The surface this binder covers on actin-related protein 2/3 complex subunit 3 is built from helices, neighboring loops and the start of the chain. It mixes aromatic and other oily side chains with charged ones. The binder is a helical minibinder of 63 residues.

The target: MPAYNSMFNDDPEVPRLIGNVPLLPLRTKTRGPAYVLPTANIPAHDSPDPDSESYDILDEVLSLFRANTFFRNFEIQGHADRLLIYGILFVSECLGKVRPTHSLRDATKEVMNVALDLNFSIPGDPGFPLNQMYEPPRDRQDAEQLRQYLSQVRQELSTRLLARVYEDSEDGKPSKWWLSFTKRKFMGKSL

The starting binder: PSDLEILKILYEEWLNLFKSNGIDSPEDVEKFKEVFLEMMRDYLKLLKNQELYEELKKWVKEQ

Modelled complex:
């Protein structure tokens, strides 16, 4: 069976880990600890080819979100899967903030309130829903780095998601073919 | 089960999910087929399996 696991589990170069979360490179202008990948010169609602040097874990999250939402069980096969899981759950949270009546402007406001909020839980926090699968940062410095990295992930995913949800909107309203995927929780979890 | 059989099960589970959310007119079902194939094209492109996509596409169009 083609696995719904991350292609980045097989990266021959070992990424920096905080706990067991890899700080994979990102195609982003958001400042933070991620190594920055080149821009792709593509429409905001698209991803580069998976073989491109600019293809990142967030492109993978968005490509797999709708398909992976129906799988009931997910078996972690490598560290990149922890980012894939986190990203899919965050996309689901963002979609939960979008109402069928929202313009892009209204939806951006609601989603970016979530994405820019720095009070989210990270592995090791009592409120983090996935502590059984994630290792905490070893110290405060690593925890701050992980929070900054996940903030990059959250902001970038939000922007890319909104571009996709409104890509072919004829009436300025969000695609029901994205919103309908909020009715089922990936792995039965939410962030 | 084969990879194709798993994708057919996924198709049915998605269709049932959309129907439970009130997306169930004949026009909605035809649009669902288009959306499903678009998602699977992207998914199977990531997995580098165009042959499986073409088999799935043929089956979906018969539904």

Every structure and binding outcome here comes from computational prediction, with nothing measured. Each mutant makes one swap in the current lead, the best design so far, and is compared with it.

## M39I

In the binder's second helix, M39 rests against the target's R66 and F181. Is M39I bad news for binding?

No, it's good news: predicted binding rises. I39 keeps the contact with R66 and trades F181 for the target's A67. A shorter, branched side chain may sit more snugly here than flexible methionine. This mutant becomes the current lead.

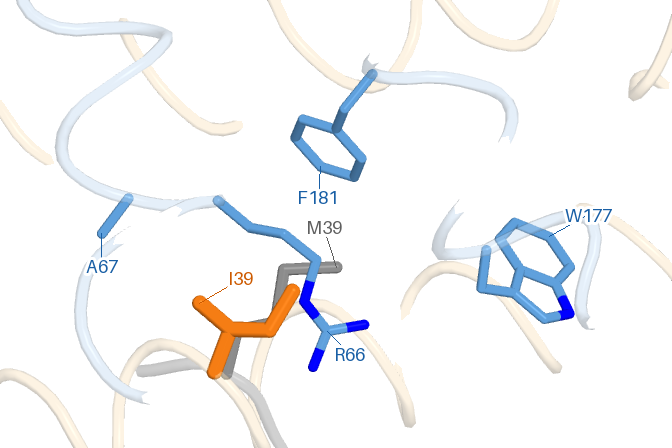
M39I, with the old side chain in gray, the new one in orange, and target residues R66, A67, W177 and F181 in blue. Only one of the repeated predictions is pictured each time, with dashes for its possible hydrogen bonds; only those that persist from model to model count as bonds in the text.

## L17F

The binder's L17, in the first helix, only grazes the target's S180. Is predicted binding lower or higher after L17F?

Higher. F17 lies against the target's F70 and K183, so the larger ring probably bridges a gap to reach an aromatic partner and the greasy stem of a lysine. The swap joins M39I in the current lead.

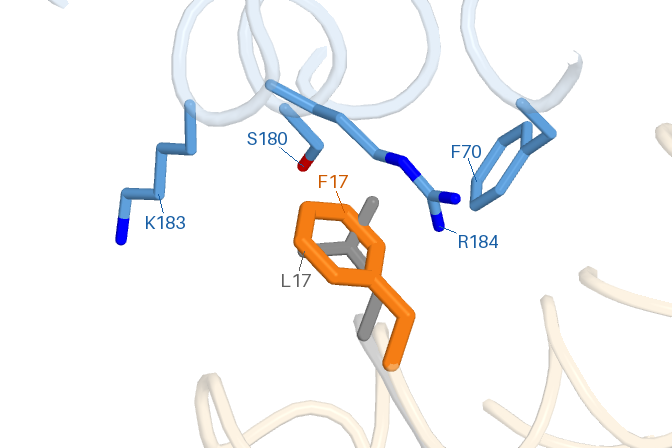
L17F beside target residues F70, S180, K183 and R184.

## F32I

F32, in the binder's second helix, leans on the target's W177. Which way does F32I shift affinity?

Downward, the prediction says. I32 still touches W177, but the binder's W14 and Y43 lose the target's A67, and its F17 loses the target's K183. The aromatic ring may help seat the whole binder. F32 stays.

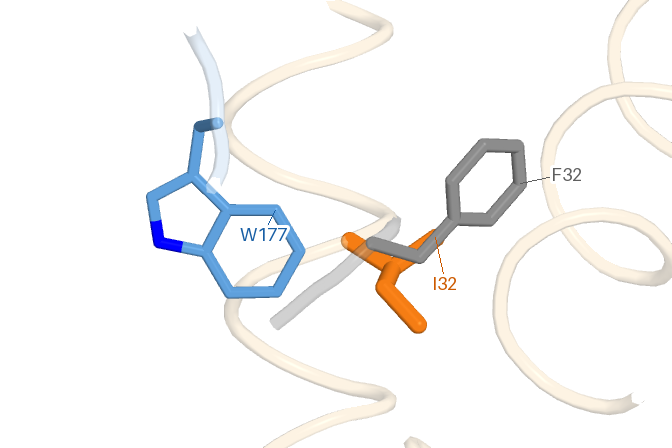
F32I next to the target's W177.

## K45M

Farther along that helix, the binder's K45 forms a salt bridge with the target's D49 and touches its P50. Could K45M boost binding?

No, binding is expected to stay level. M45 keeps the P50 contact and gives up the salt bridge, which suggests that this charge pair adds little. The current lead keeps K45.

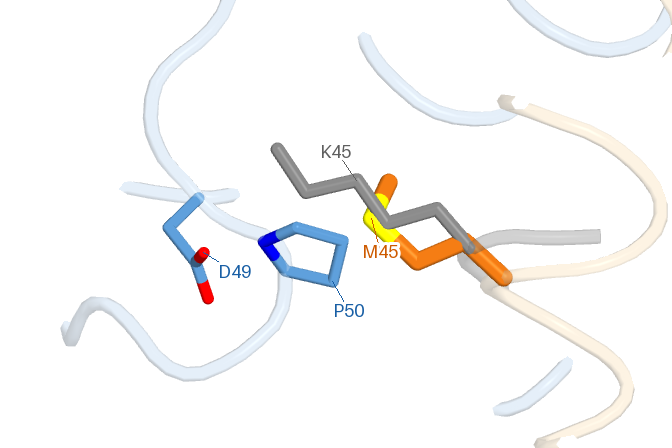
K45M with target residues D49 and P50.

## D3F

Near the start of the binder's first helix, D3 sits against the target's M1. Does D3F spell trouble for binding?

No, the predicted effect is neutral. F3 also touches M1, while the binder's Y43 loses a hydrogen bond to the backbone of the target's P2. An oilier neighbor for methionine might offset that loss, or neither change may matter much. The swap is set aside.

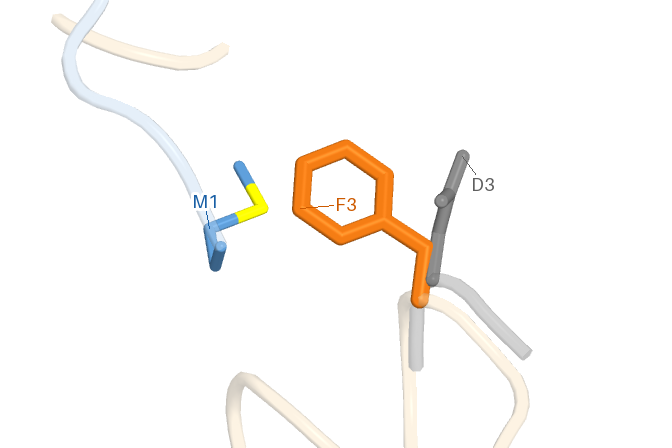
D3F alongside the target's M1.

## I6M

One turn along, the binder's I6 also meets the target's M1. Is binding weaker or stronger after I6M?

Neither: computed binding is essentially the same. M6 holds the same contact, so one oily side chain seems to serve as well as the other. I6 remains.

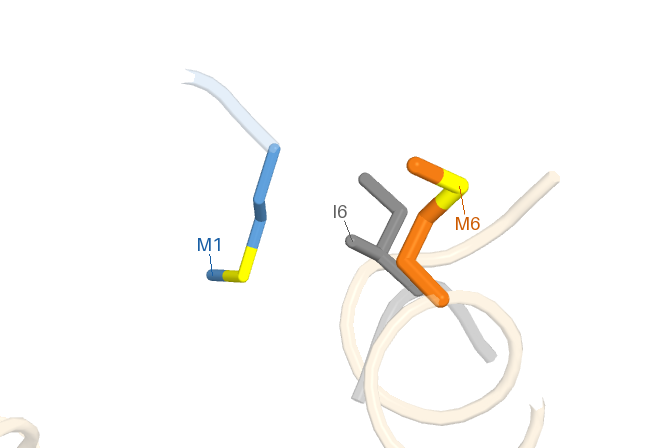
I6M near the target's M1.

## E38K

The binder's E38, in the second helix, lies close to another negative charge, the target's E167. In which direction does E38K move affinity?

In neither, according to the prediction. K38 turns the like-charge pairing into a salt bridge with E167, but the binder's I39 loses the target's A67. The effects may cancel, or water may screen these charges too well for them to count. The current lead keeps E38.

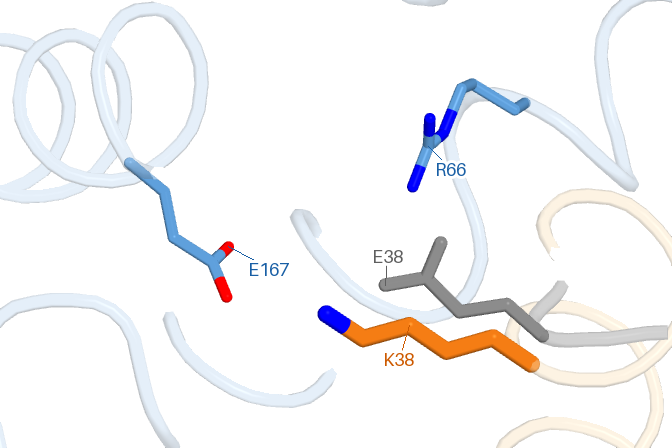
E38K with target residues R66 and E167.

## I6Q

Back in the first helix, the binder's I6 offers the target's M1 a purely nonpolar contact. Could I6Q strengthen binding?

No, modelled binding holds steady. Q6 touches M1 and adds a hydrogen bond to its backbone. That bond plausibly just replaces one with water, leaving little net gain. The swap is not carried forward.

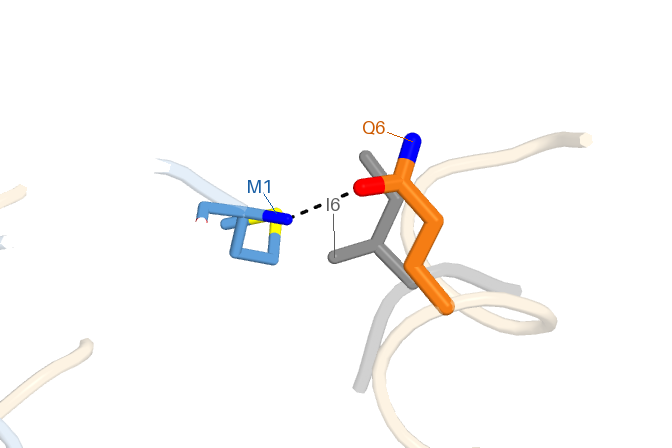
I6Q beside the target's M1.

## L46G

Late in the binder's second helix, L46 nestles among the target's Y4, P50, Y55 and L64, with a backbone hydrogen bond to Y4. Is L46G bad news for binding?

Yes, predicted binding suffers. G46 makes no lasting contact with the target. Removing the side chain probably leaves an oily pocket empty, and glycine may also loosen the helix. L46 stays.

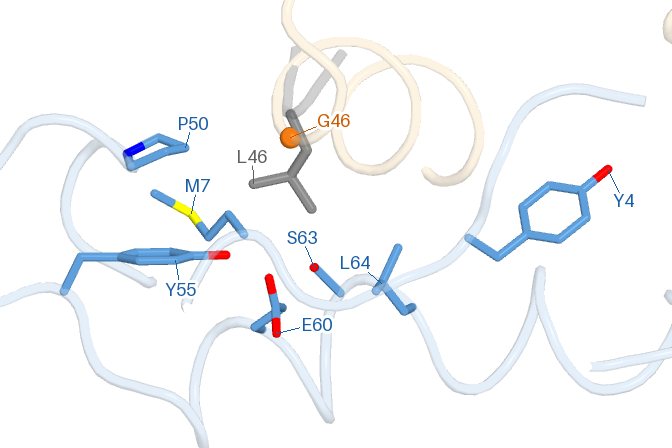
L46G among target residues including Y4, P50, Y55 and L64.

## D28M

Early in the second helix, the binder's D28 makes a salt bridge with the target's K176. Does binding end up lower or higher with D28M?

Neither, as this mutant is predicted to bind about as well. M28 only brushes the target's K176 and W177. Elsewhere, the binder's K31 gains a salt bridge with the target's D168, while its I6 and F17 lose the target's M1 and F70, respectively. The new charge pair may make up for the losses. D28 is retained.

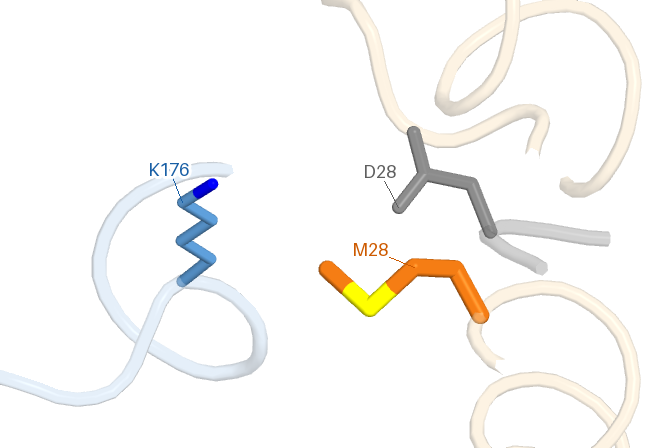
D28M next to the target's K176.

## N21S

N21, at the end of the binder's first helix, lies against the target's K183 and hydrogen bonds to it. Which way does N21S push affinity?

Neither way: expected affinity is about unchanged. S21 keeps the hydrogen bond without the packing, so asparagine's extra bulk appears dispensable. The current lead stays as it is.

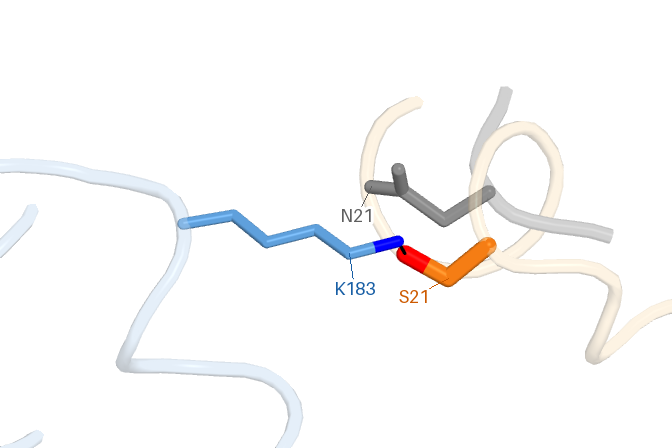
N21S with the target's K183.

## L46F

The binder's L46 occupies the hollow lined by the target's Y4, P50, Y55 and L64. Could L46F improve binding?

No, it is predicted to reduce it. F46 touches only the target's M7, giving up leucine's contacts and the backbone hydrogen bond. The binder's F17 and Y43 also lose the target's K183 and A67, respectively. With glycine faring worse too, the site seems to need a medium-sized side chain that fills it without crowding. The swap is dropped.

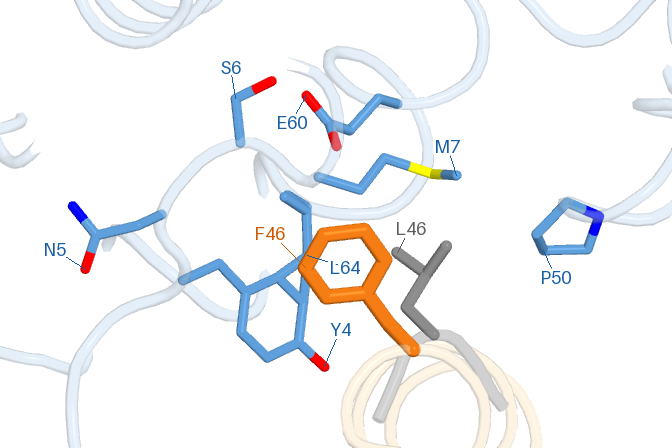
L46F among target residues including Y4, M7, P50 and L64.

## F18W

In the first helix, the binder's F18 presses against the target's W177, S180 and F181. Does F18W hurt binding?

Yes, computed binding falls. W18 touches the same residues, so the contacts alone don't explain the drop. The bulkier ring may simply fit less comfortably. F18 stays.

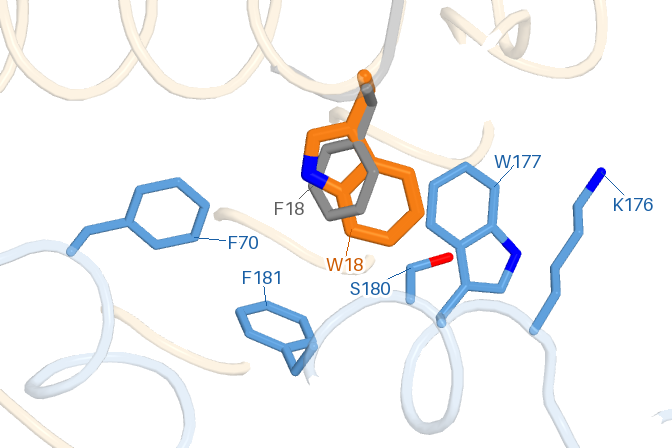
F18W with target residues F70, K176, W177, S180 and F181.

## F32L

The binder's F32 sets its ring against the target's W177 from the second helix. Is binding lower or higher after F32L?

Lower, by prediction. L32 still meets W177, but other contacts shift. The binder's W14 loses the target's R66 and A67, its F17 trades the target's K183 for F181, and its D28 picks up W177. Both leucine and isoleucine fall short, which points to a preference for a broad aromatic face here. The current lead keeps F32.

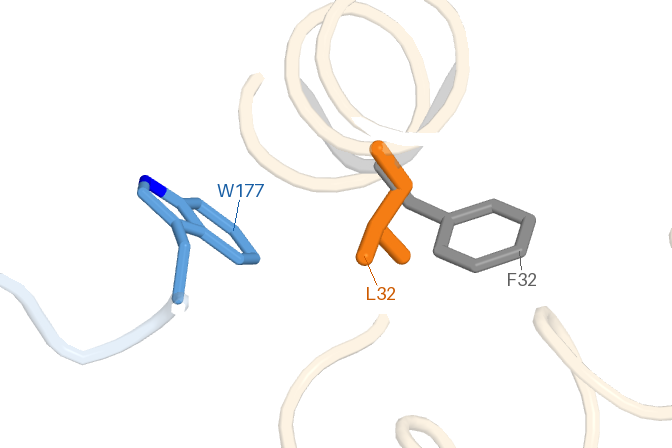
F32L beside the target's W177.

## K31I

Next door, the binder's K31 also rests on the target's W177. Where does K31I send affinity?

Predicted affinity stays about where it is. I31 keeps the contact, suggesting that lysine's carbon stem already supplies what the tryptophan needs from this position. K31 remains.

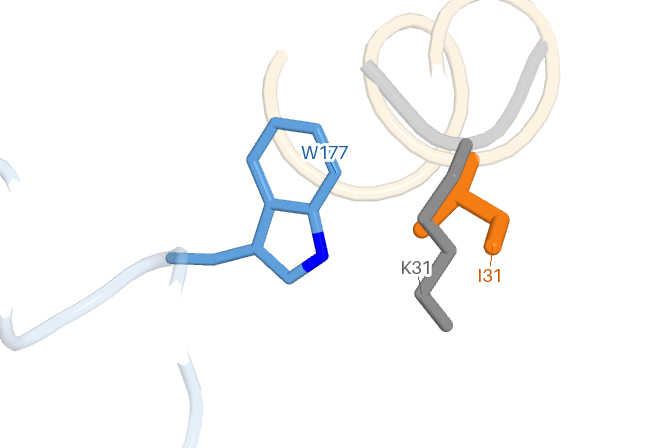
K31I alongside the target's W177.

## W14M

W14, in the middle of the binder's first helix, spans the target's R66, A67 and F70. Could W14M boost binding?

Yes, and the predicted gain is large. M14 itself touches only F70, and the binder's Y43 loses A67. However, the binder's F17 gains the target's F181, and its K31 and E38 form salt bridges with the target's D168 and R66, respectively. Bulky tryptophan may prop the surfaces apart, whereas slender methionine lets them settle together. This mutant becomes the current lead.

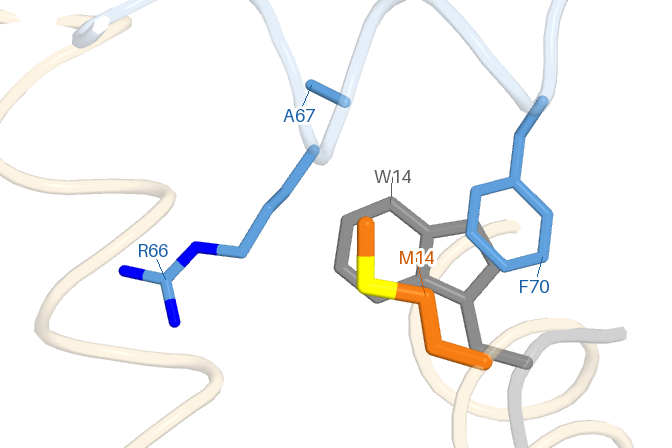
W14M with target residues R66, A67 and F70.

## What this target wants

The best design overall carries M39I, L17F and W14M. It is predicted to bind far better than the starting binder, and its interface is modelled with confidence.

Its sequence: PSDLEILKILYEEMLNFFKSNGIDSPEDVEKFKEVFLEIMRDYLKLLKNQELYEELKKWVKEQ

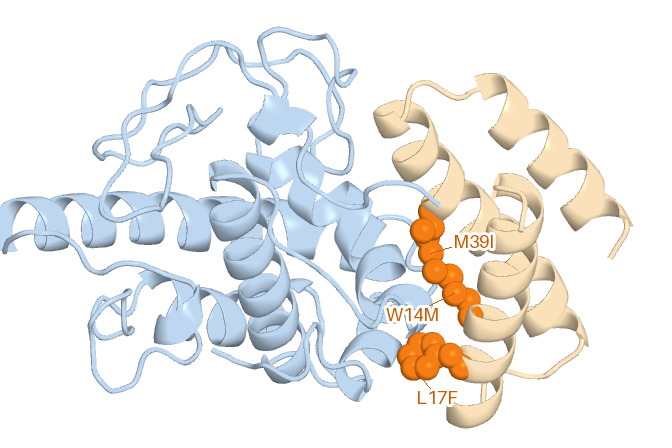
The whole final complex, with the target in pale blue, the binder in pale orange, and the side chains from W14M, L17F and M39I as orange spheres.

The predictions favor a binder that covers the target's oily patches with carefully sized side chains. Around the target's F70, W177 and F181, that means phenylalanine at binder positions 17, 18 and 32. Beside them, slim methionine at binder position 14 suits the target's F70, and compact isoleucine at 39 suits its R66 and A67. Leucine at binder position 46 appears to provide another anchor, against the target's P50, Y55 and L64.

Binder positions 3, 6, 21, 28, 31, 38 and 45 tolerate the swaps tried, and adding a salt bridge or hydrogen bond among them brings no clear predicted benefit. The choices to avoid, going by the predictions, are tryptophan at 14 or 18, leucine at 17, leucine or isoleucine at 32, methionine at 39, and glycine or phenylalanine at 46.